The binder covers a surface formed mostly by β-strands, with a short helical stretch and a mix of hydrophobic and charged side chains. The target is a CheW-like domain-containing protein from Pseudomonadota, possibly shown as a single domain, and the binder is a nanobody. All structures and binding changes are computed, with a model judging predicted interfaces, and none is measured.

Target sequence: MTSLLAFRLDEWRCALPLMTVERSYRAVAITPLPGAPAKIMGIVNVHGVVHPVIDLRHCFGLPTRPLSPADHLIIGRTWRRSVALVVNSVEGVFDCAQADIAAAETILPDMEYVSGILRLKDGMVLIHDLDRFLSLDEETLLDQALET

Starting nanobody: QVQLQESGGGTVQPGGSLKLSCSAAPERTLTVVIMGWFRQAPGQEREFVAGINMVTGSTYYADSVKGRFTISRDNAMNAVYLQMNSVKAEDTAVYYCAALAARLVRGGREYDRYWGQGTQVTVSS

Backbone model:
């Protein structure tokens, strides 16, 4: 068994392993971060802690959209840092059997940020792996941008 | 806010057993949905140990503790317990109780993770 936080990005049903989630709340204004990798929308400051914001739409090649007041942020932790994701909505927490999760590489080989796929009666849920979003080079660029 | 209170840490011999406890006192507007344990050894990042869904009772374990540790709950007390059996030197760490709580707001749910202050577990002969 594993526990997941469900969220939506457009028509896509997505999830994160709950163990990586620190917080979620309604979206706030994002401050641009010059010099950051293209997939970084900017930063948010949450209770004095700065979180780089990953542009999931950029990562998946989806059309760019302006931030909406109805959007949500999910703060999650990678191997190196906490990051924020902009999503359309946070749907809730749910459990699933590990055996019901297929490896993403066997079904969607071009979806490098997705580690697993959960098949439900009414569709699929794309399980994201936060550790896959930034390359080592991008981590270095991000470190440099945050120092300025 | 969710107040978390841990107890049960201490010194135990390799192969021995120890039981940790944690109780949660959430504000009225919050529902605790997940409780569990993380640990941090000196010089290491905090790592997940075990968790339990407080609604369904489903349990989750890090690979390093599967078969040795058991998490359980008491919903009447908003409490969780970590039974640590067959302990090893590598289990030495500060163990932190954690809770993920939800507040229903306009437009969905907001989630926050809360931490206890930690309890030391030391495995030594």
């Amino acid at each position: 068994m594993t526990s997941l936080l469900a969220f939506r990005l457009d028509e896509w049903r997505c999830a994160l392993p709950l163990m990586t989630v620190e917080r979620s709340y309604r979206a706030v204004a994002i401050t641009p971060l010059p010099g950051a990798p293209a997939k970084i929308m900017g930063i948010v400051n949450v209770h004095g802690v700065v979180h780089p914001v990953i542009d999931l739409r950029h990562c998946f090649g989806l059309p760019t959209r302006p931030l909406s007041p109805a959007d949500h942020l999910i703060i999650g932790r990678t191997w190196r840092r906490s990051v924020a994701l902009v999503v359309n909505s946070v749907e809730g927490v749910f459990d699933c059997a590990q055996a019901d999760i297929a490896a993403a590489e066997t079904i969607l080989p071009d979806m490098e940020y997705v580690s697993g796929i959960l098949r439900l009666k009414d569709g699929m849920v794309l399980i994201h792996d936060l550790d896959r979003f930034l390359s080592l080079d991008e981590e270095t660029l991000l470190d440099q941008a945050l120092e300025t | 806010q969710v107040q978390l209170q841990e107890s049960g840490g201490g010194t135990v011999q390799p192969g021995g057993s120890l039981k940790l406890s944690c109780s949660a006192a959430p504000e009225r507007t919050l529902t605790v949905v997940i409780m569990g344990w993380f640990r941090q050894a000196p010089g290491q990042e905090r790592e997940f140990v075990a968790g339990i869904n407080m609604v369904t009772g489903s349990t989750y374990y890090a690979d390093s503790v599967k078969g040795r540790f058991t998490i359980s709950r008491d919903n009447a007390m908003n409490a969780v317990y970590l039974q640590m059996n067959s302990v090893k030197a590598e289990d030495t760490a500060v163990y932190y109780c954690a809770a993920l709580a939800a507040r229903l707001v306009r437009g969905g749910r907001e989630y926050d993770r809360y931490w206890g202050q930690g309890t030391q577990v030391t495995v030594s002969s």

Numbering is sequential along each chain, not by an antibody scheme, and all edits are to the binder. At the start, CDR3 runs along the target's Glu22 to Arg26, pairing backbones with Glu22 and Ser24. In CDR2, Asn53, Thr56, Ser58 and Tyr60 hydrogen bond to target Asp95. Binder Ile34 and Leu100 rest against target Leu18, and framework Phe48 against target Met19. This design is the initial lead.

With L100W, in CDR3, the modelled interaction gets much stronger. The leucine meets only target Leu18, whereas the tryptophan also covers Met19 and hydrogen bonds to the backbone of Leu18 and Val21. Binder Arg113 gives up its bonds to that backbone and forms a salt bridge with target Glu22. An indole offers both a broad nonpolar face and an NH donor, which plausibly suits this spot. The variant becomes the current lead.

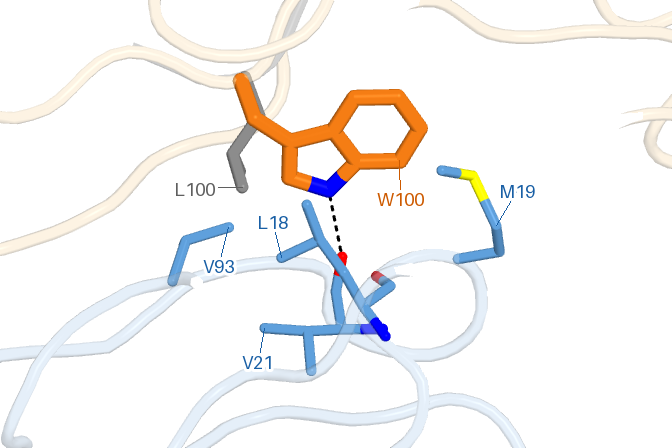
L100W beside target Leu18, Met19, Val21 and Val93, with the old side chain gray, the new one orange and target residues blue. In every panel, a dashed line is a polar contact in that particular model; the text counts only contacts that most of the models share.

R109I, also in CDR3, makes the modelled interaction weaker. The arginine only grazes target Ser24 and His72, and the isoleucine only Ser24. Elsewhere, binder Glu45 loses a salt bridge to target Arg77, and binder Asn53 its packing against Asp95. The isoleucine seems to find no hydrophobic partner to offset this, and the lead is unchanged.

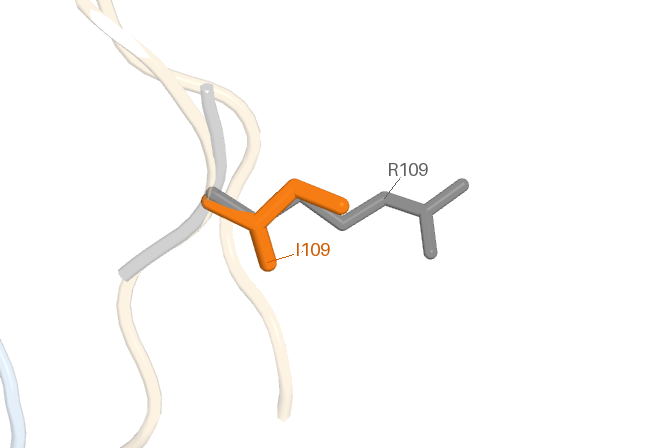
R109I, with no target residue near enough to be drawn.

Under I34K/S58A/T59I, the modelled interaction is much weaker, and the binder cannot be placed reliably. In the lead, Ile34 of CDR1 lies against target Leu18 and Val93, while in CDR2 Ser58 bonds to Asp95 and Thr59 skims Met1. A charge beside hydrophobic residues and a missing hydroxyl could both be costly, but their effects cannot be separated.

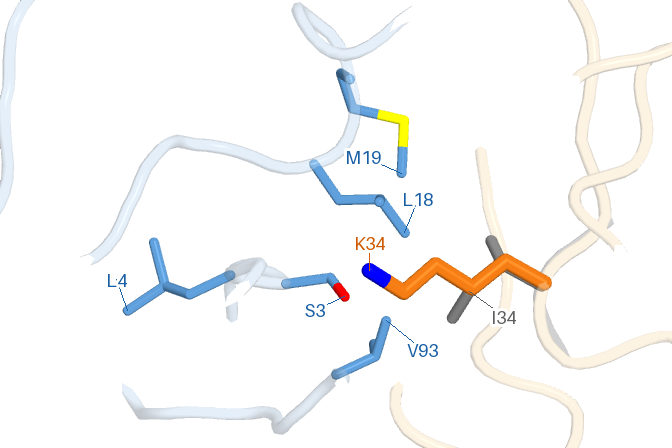
I34K laid onto the earlier design's pose, with target Ser3, Leu4, Leu18, Met19 and Val93.

Y111I, in CDR3, leaves the modelled interaction about the same. The tyrosine spans target Leu5, Val90, Gly92 and Val93. The isoleucine keeps only Leu5 of these, along with the backbone bonds to Ser24. Binder Arg109 now pairs its backbone with target Val90, which may make up for the lost ring. The lead retains Tyr111.

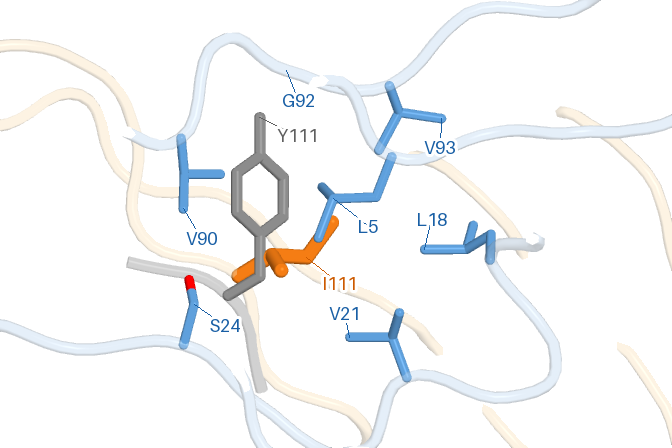
Y111I among target Leu5, Leu18, Val21, Ser24, Val90, Gly92 and Val93.

I34N makes the modelled interaction stronger. The asparagine gives up the isoleucine's contact with target Val93, stays against Leu18 and adds a hydrogen bond to Ser3. A small neutral amide appears to suit this border between polar and nonpolar surface, even though binder Tyr60 loses its bond to target Asp95 and its contacts with Met1 and Met19. The current lead now carries L100W/I34N.

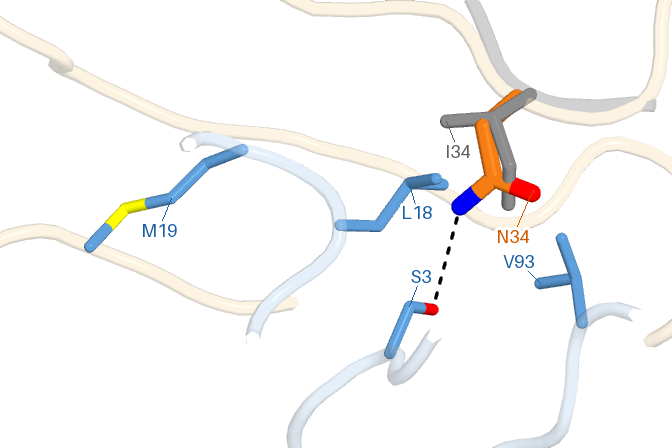
I34N with target Ser3, Leu18, Met19 and Val93.

For N53L/Y60Q/R106K, the modelled interaction is far weaker. Leu53 still touches target Asp95 but cannot hydrogen bond to it as the asparagine does. Gln60 keeps the tyrosine's contact with target Thr2 and loses Ser3. In CDR3, Lys106 gains a backbone bond to target Arg26, which the arginine only brushes. The CDR2 losses are the likelier cause, though no edit is isolated, and none is kept.

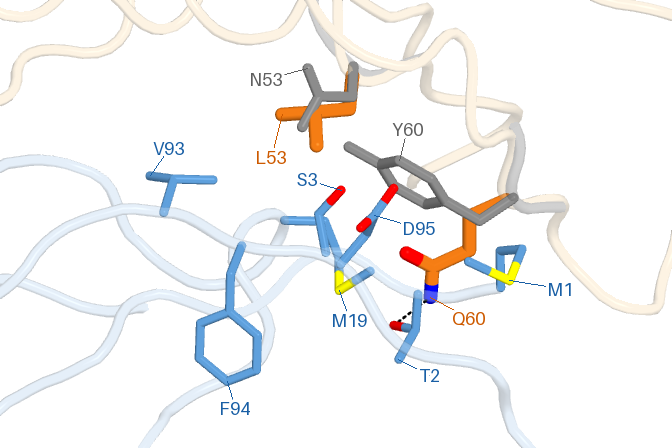
Y60Q and N53L near target Met1, Thr2, Ser3, Met19, Val93, Phe94 and Asp95.

R109I, now made on the lead containing Asn34, again gives a weaker modelled interaction. Either side chain makes only glancing contact with target Ser24 and Val90, and binder Tyr111 gains a hydrogen bond to the backbone of target Val93. These contacts do not explain the decline. Arg109 stays.

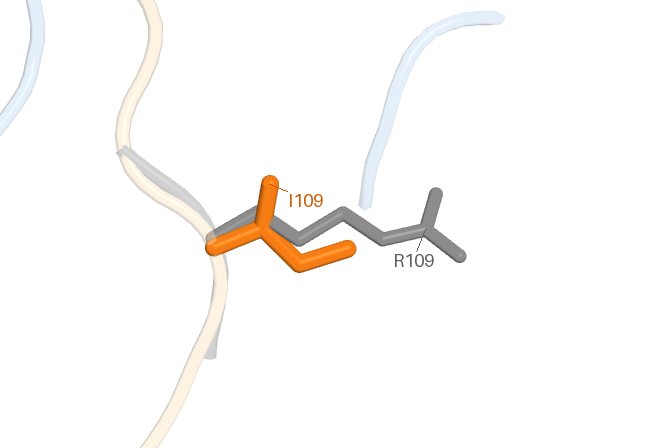
R109I, without any target residue in drawing range.

The modelled interaction under T59I/Y60F/R113M gets much weaker, with no dependable placement of the binder. In the lead, Thr59 is marginal and Tyr60 covers target Thr2 and Ser3, while Arg113 of CDR3 holds target Glu22 through both backbone pairing and a salt bridge. Methionine cannot supply that charge, a possible cause, but the CDR2 edits may contribute.

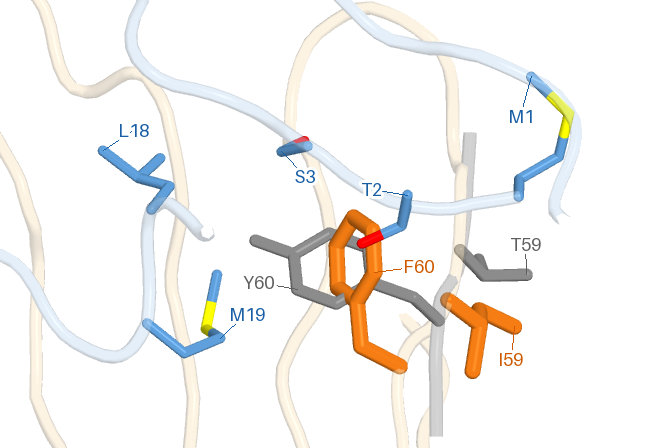
Y60F and T59I with target Met1, Thr2, Ser3, Leu18 and Met19.

The reversion W100L produces little change in the modelled interaction. The leucine loses target Met19 and the bonds to the backbone of Leu18 and Val21, but binder Arg113 takes those bonds back. Binder Asn34 also loses its bond to target Ser3. Tryptophan's earlier advantage thus seems to depend on context, since it is not evident with Asn34 present. Trp100 remains in the lead.

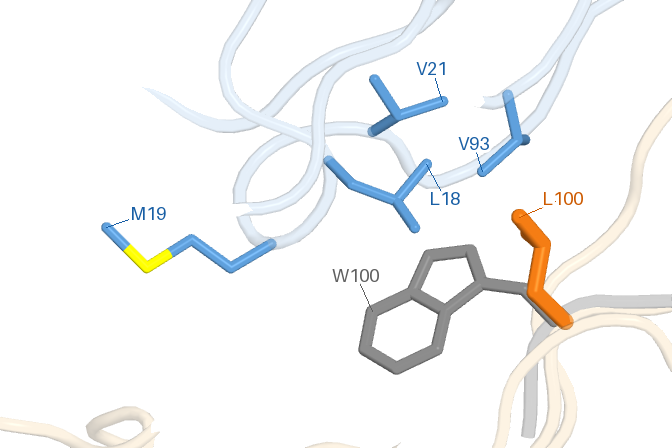
W100L beside target Leu18, Met19, Val21 and Val93.

S58A/T59I/Y60F weakens the modelled interaction. Ala58 stays against target Asp95 without the serine's hydrogen bond, Ile59 remains peripheral at Met1, and Phe60 shifts from Thr2 and Ser3 to Met1 and Ser3. The salt bridge from binder Glu45 to target Arg77 also goes. Stripping hydroxyls from a loop that faces a carboxylate is a plausible cost, and the variant is set aside.

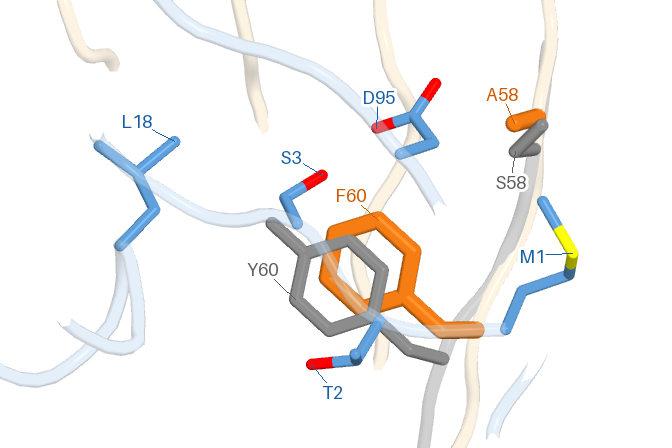
Y60F and S58A with target Met1, Thr2, Ser3, Leu18 and Asp95.

With D112W, in CDR3, the modelled interaction becomes much weaker. The aspartate forms a salt bridge with target Arg23, whereas the tryptophan merely leans against it. Either the lost charge or the added bulk could be responsible. The lead keeps Asp112.

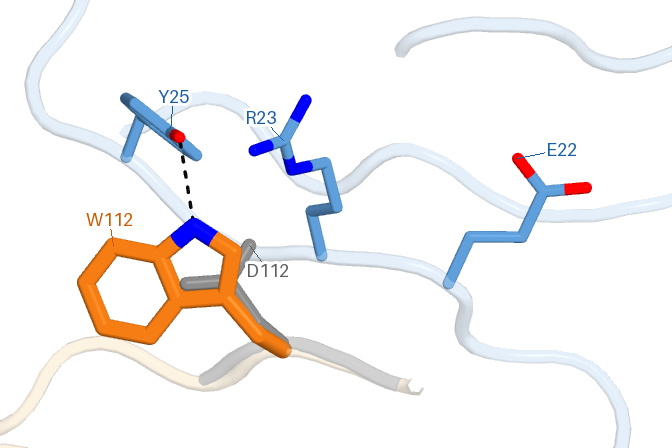
D112W facing target Glu22, Arg23 and Tyr25.

T59A/R109I/Y111I yields a stronger modelled interaction. Ala59, like the threonine, hardly reaches target Met1. Ile111 keeps target Leu5 and the Ser24 bonds while vacating Val90, Gly92 and Val93. Ile109, unlike the loosely placed arginine, lies against Val90 and Gly92 and pairs with the Val90 backbone. Binder Glu110 gains a hydrogen bond to target His72. Neither isoleucine helps alone in earlier leads, which suggests that the smaller residue at 111 makes room for Ile109, although a role for T59A is not excluded. All three edits enter the current lead.

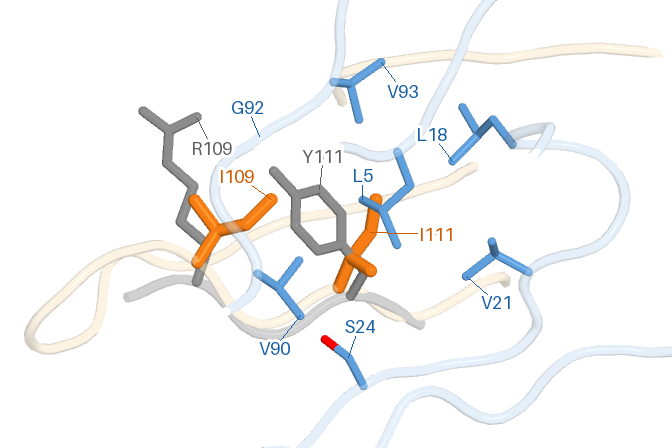
Y111I and R109I with target Leu5, Leu18, Val21, Ser24, Val90, Gly92 and Val93.

After D112S, the modelled interaction is essentially unchanged. The salt bridge to target Arg23 disappears, and the serine only skirts Glu22 and Arg23. The bridge therefore looks dispensable in this lead, pointing to bulk as the likelier problem with tryptophan. Asp112 is retained.

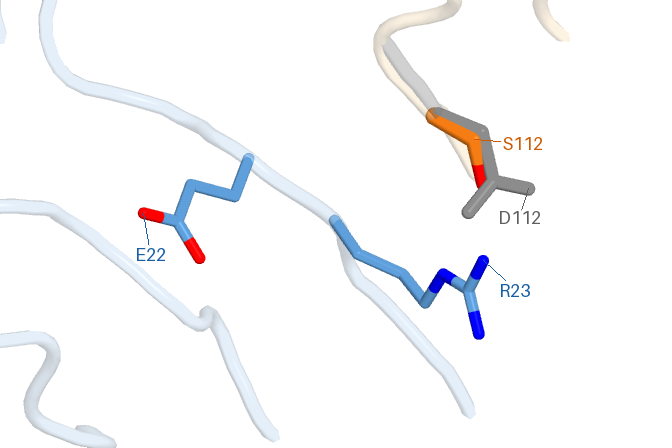
D112S next to target Glu22 and Arg23.

N34F/Y60A/I111L results in a weaker modelled interaction. Phe34 touches target Ser3 and Leu18 but lacks the asparagine's hydrogen bond, and Ala60 is too short to cover Thr2 and Ser3. Leu111 reproduces the isoleucine's contacts, though binder Glu110 lets go of target His72. The losses around target Ser3 may matter most, but the edits are not tested apart. The lead stands.

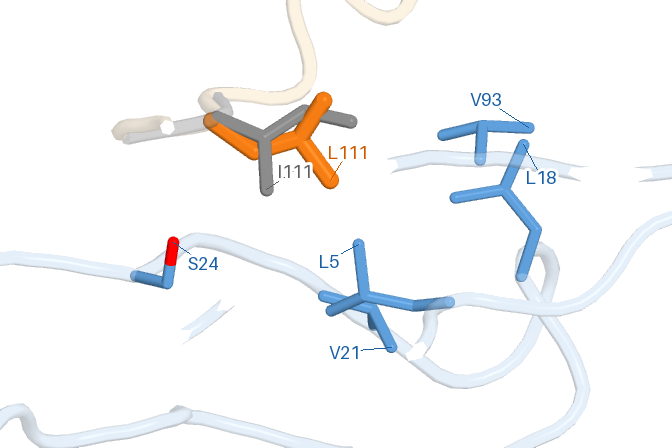
I111L among target Leu5, Leu18, Val21, Ser24 and Val93.

When I111Y is made alone, the modelled interaction gets weaker. The tyrosine reclaims target Val90, Gly92 and Val93 and bonds to the Val93 backbone, while binder Ile109 loses both its packing and its backbone pairing there. This supports the inference that Tyr111 and Ile109 compete for one patch: a residue can gain contacts at a greater cost to its neighbor. Ile111 stays.

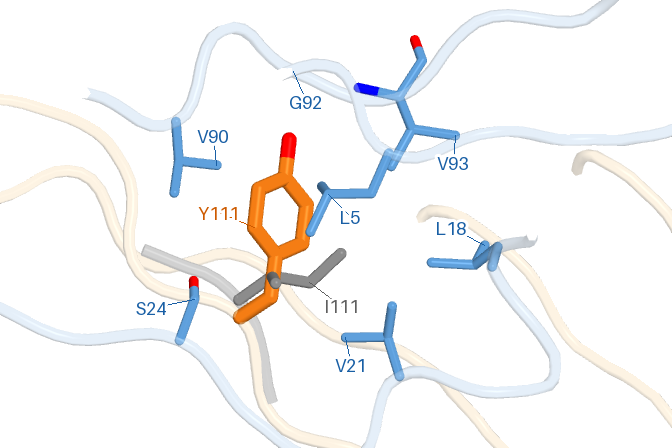
I111Y with target Leu5, Leu18, Val21, Ser24, Val90, Gly92 and Val93.

For I109V/I111F/D112G, the modelled interaction is markedly weaker. Val109 leaves target Val90 and Gly92. Phe111 extends from target Leu5 to Leu18, Val21 and Val93 but keeps only part of the bonding to Ser24. Gly112 forfeits the Arg23 salt bridge, and binder Glu110 loses target His72. A ring at 111 may again displace residue 109, and glycine may loosen the loop. None of these edits is carried forward.

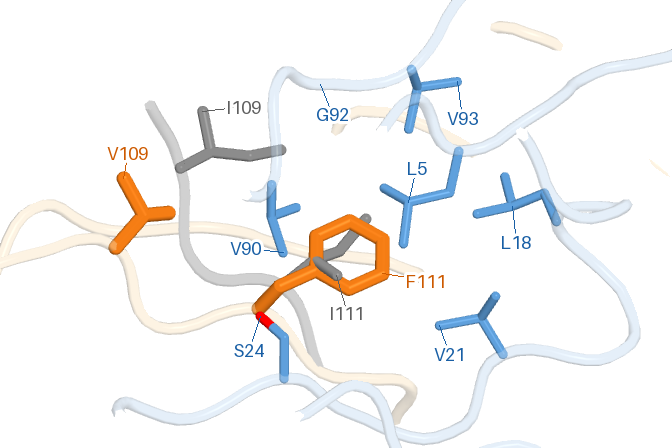
I111F and I109V with target Leu5, Leu18, Val21, Ser24, Val90, Gly92 and Val93.

G107L/D112H/R113S, all in CDR3, also makes the modelled interaction much weaker. Residue 107 remains at the fringe, near target Ser89 and Val90. His112 touches target Arg23 without a salt bridge, and Ser113 keeps the backbone pairing with Glu22 but loses the charge pairing. Binder Ser58 also releases target Asp95. Removing both salt bridges may be the main cost, though the edits are confounded, and the lead is unchanged.

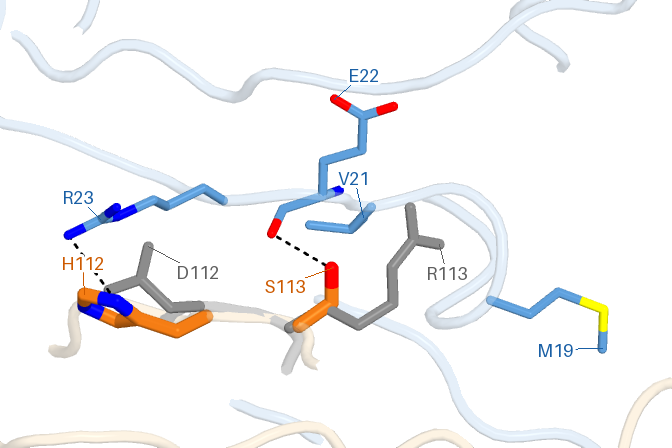
R113S and D112H near target Met19, Val21, Glu22 and Arg23.

R113W leaves the modelled interaction far weaker, and the model finds no trustworthy arrangement for the complex. The arginine lies along target Glu22, pairing with its backbone and its charge. A rigid, neutral indole cannot form that salt bridge and may not fit. This single edit adds weight to the case for arginine suggested by the methionine and serine variants.

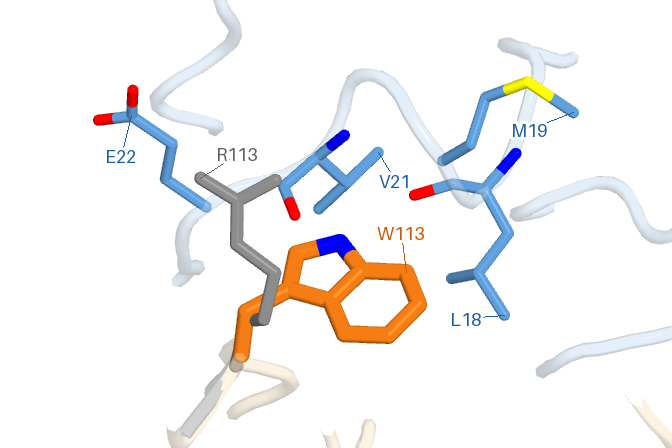
R113W laid onto the earlier design's pose, with target Leu18, Met19, Val21 and Glu22.

The best design overall carries I34N/T59A/L100W/R109I/Y111I. Its modelled interaction is much stronger than that of the start, and its interface is predicted with confidence.

Final nanobody: QVQLQESGGGTVQPGGSLKLSCSAAPERTLTVVNMGWFRQAPGQEREFVAGINMVTGSAYYADSVKGRFTISRDNAMNAVYLQMNSVKAEDTAVYYCAAWAARLVRGGIEIDRYWGQGTQVTVSS

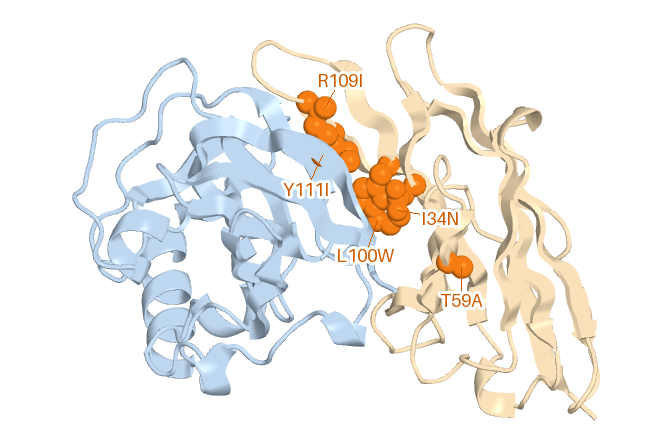
The whole final complex, with the target pale blue, the binder pale orange and side chains that differ from the start as orange spheres.

On this target, the predictions favor a CDR3 that pairs its backbone with target Glu22, Ser24 and Val90. Binder position 113 is best kept as arginine, opposite Glu22. Isoleucine at 109, against target Val90 and Gly92, is favored only in the design that also has isoleucine at 111, against Leu5. Position 112 accepts aspartate or serine. Tryptophan at 100 suits target Leu18 and Met19, although leucine does about as well once position 34 is asparagine, the small polar residue favored beside target Ser3. On the evidence of combined edits only, CDR2 should keep its hydrogen bond donors Asn53 and Ser58 at target Asp95, and Tyr60 over Thr2 and Ser3. The predictions argue against tryptophan at 112 or 113, an aromatic ring at 111 alongside Ile109, and, less certainly, lysine or phenylalanine at 34.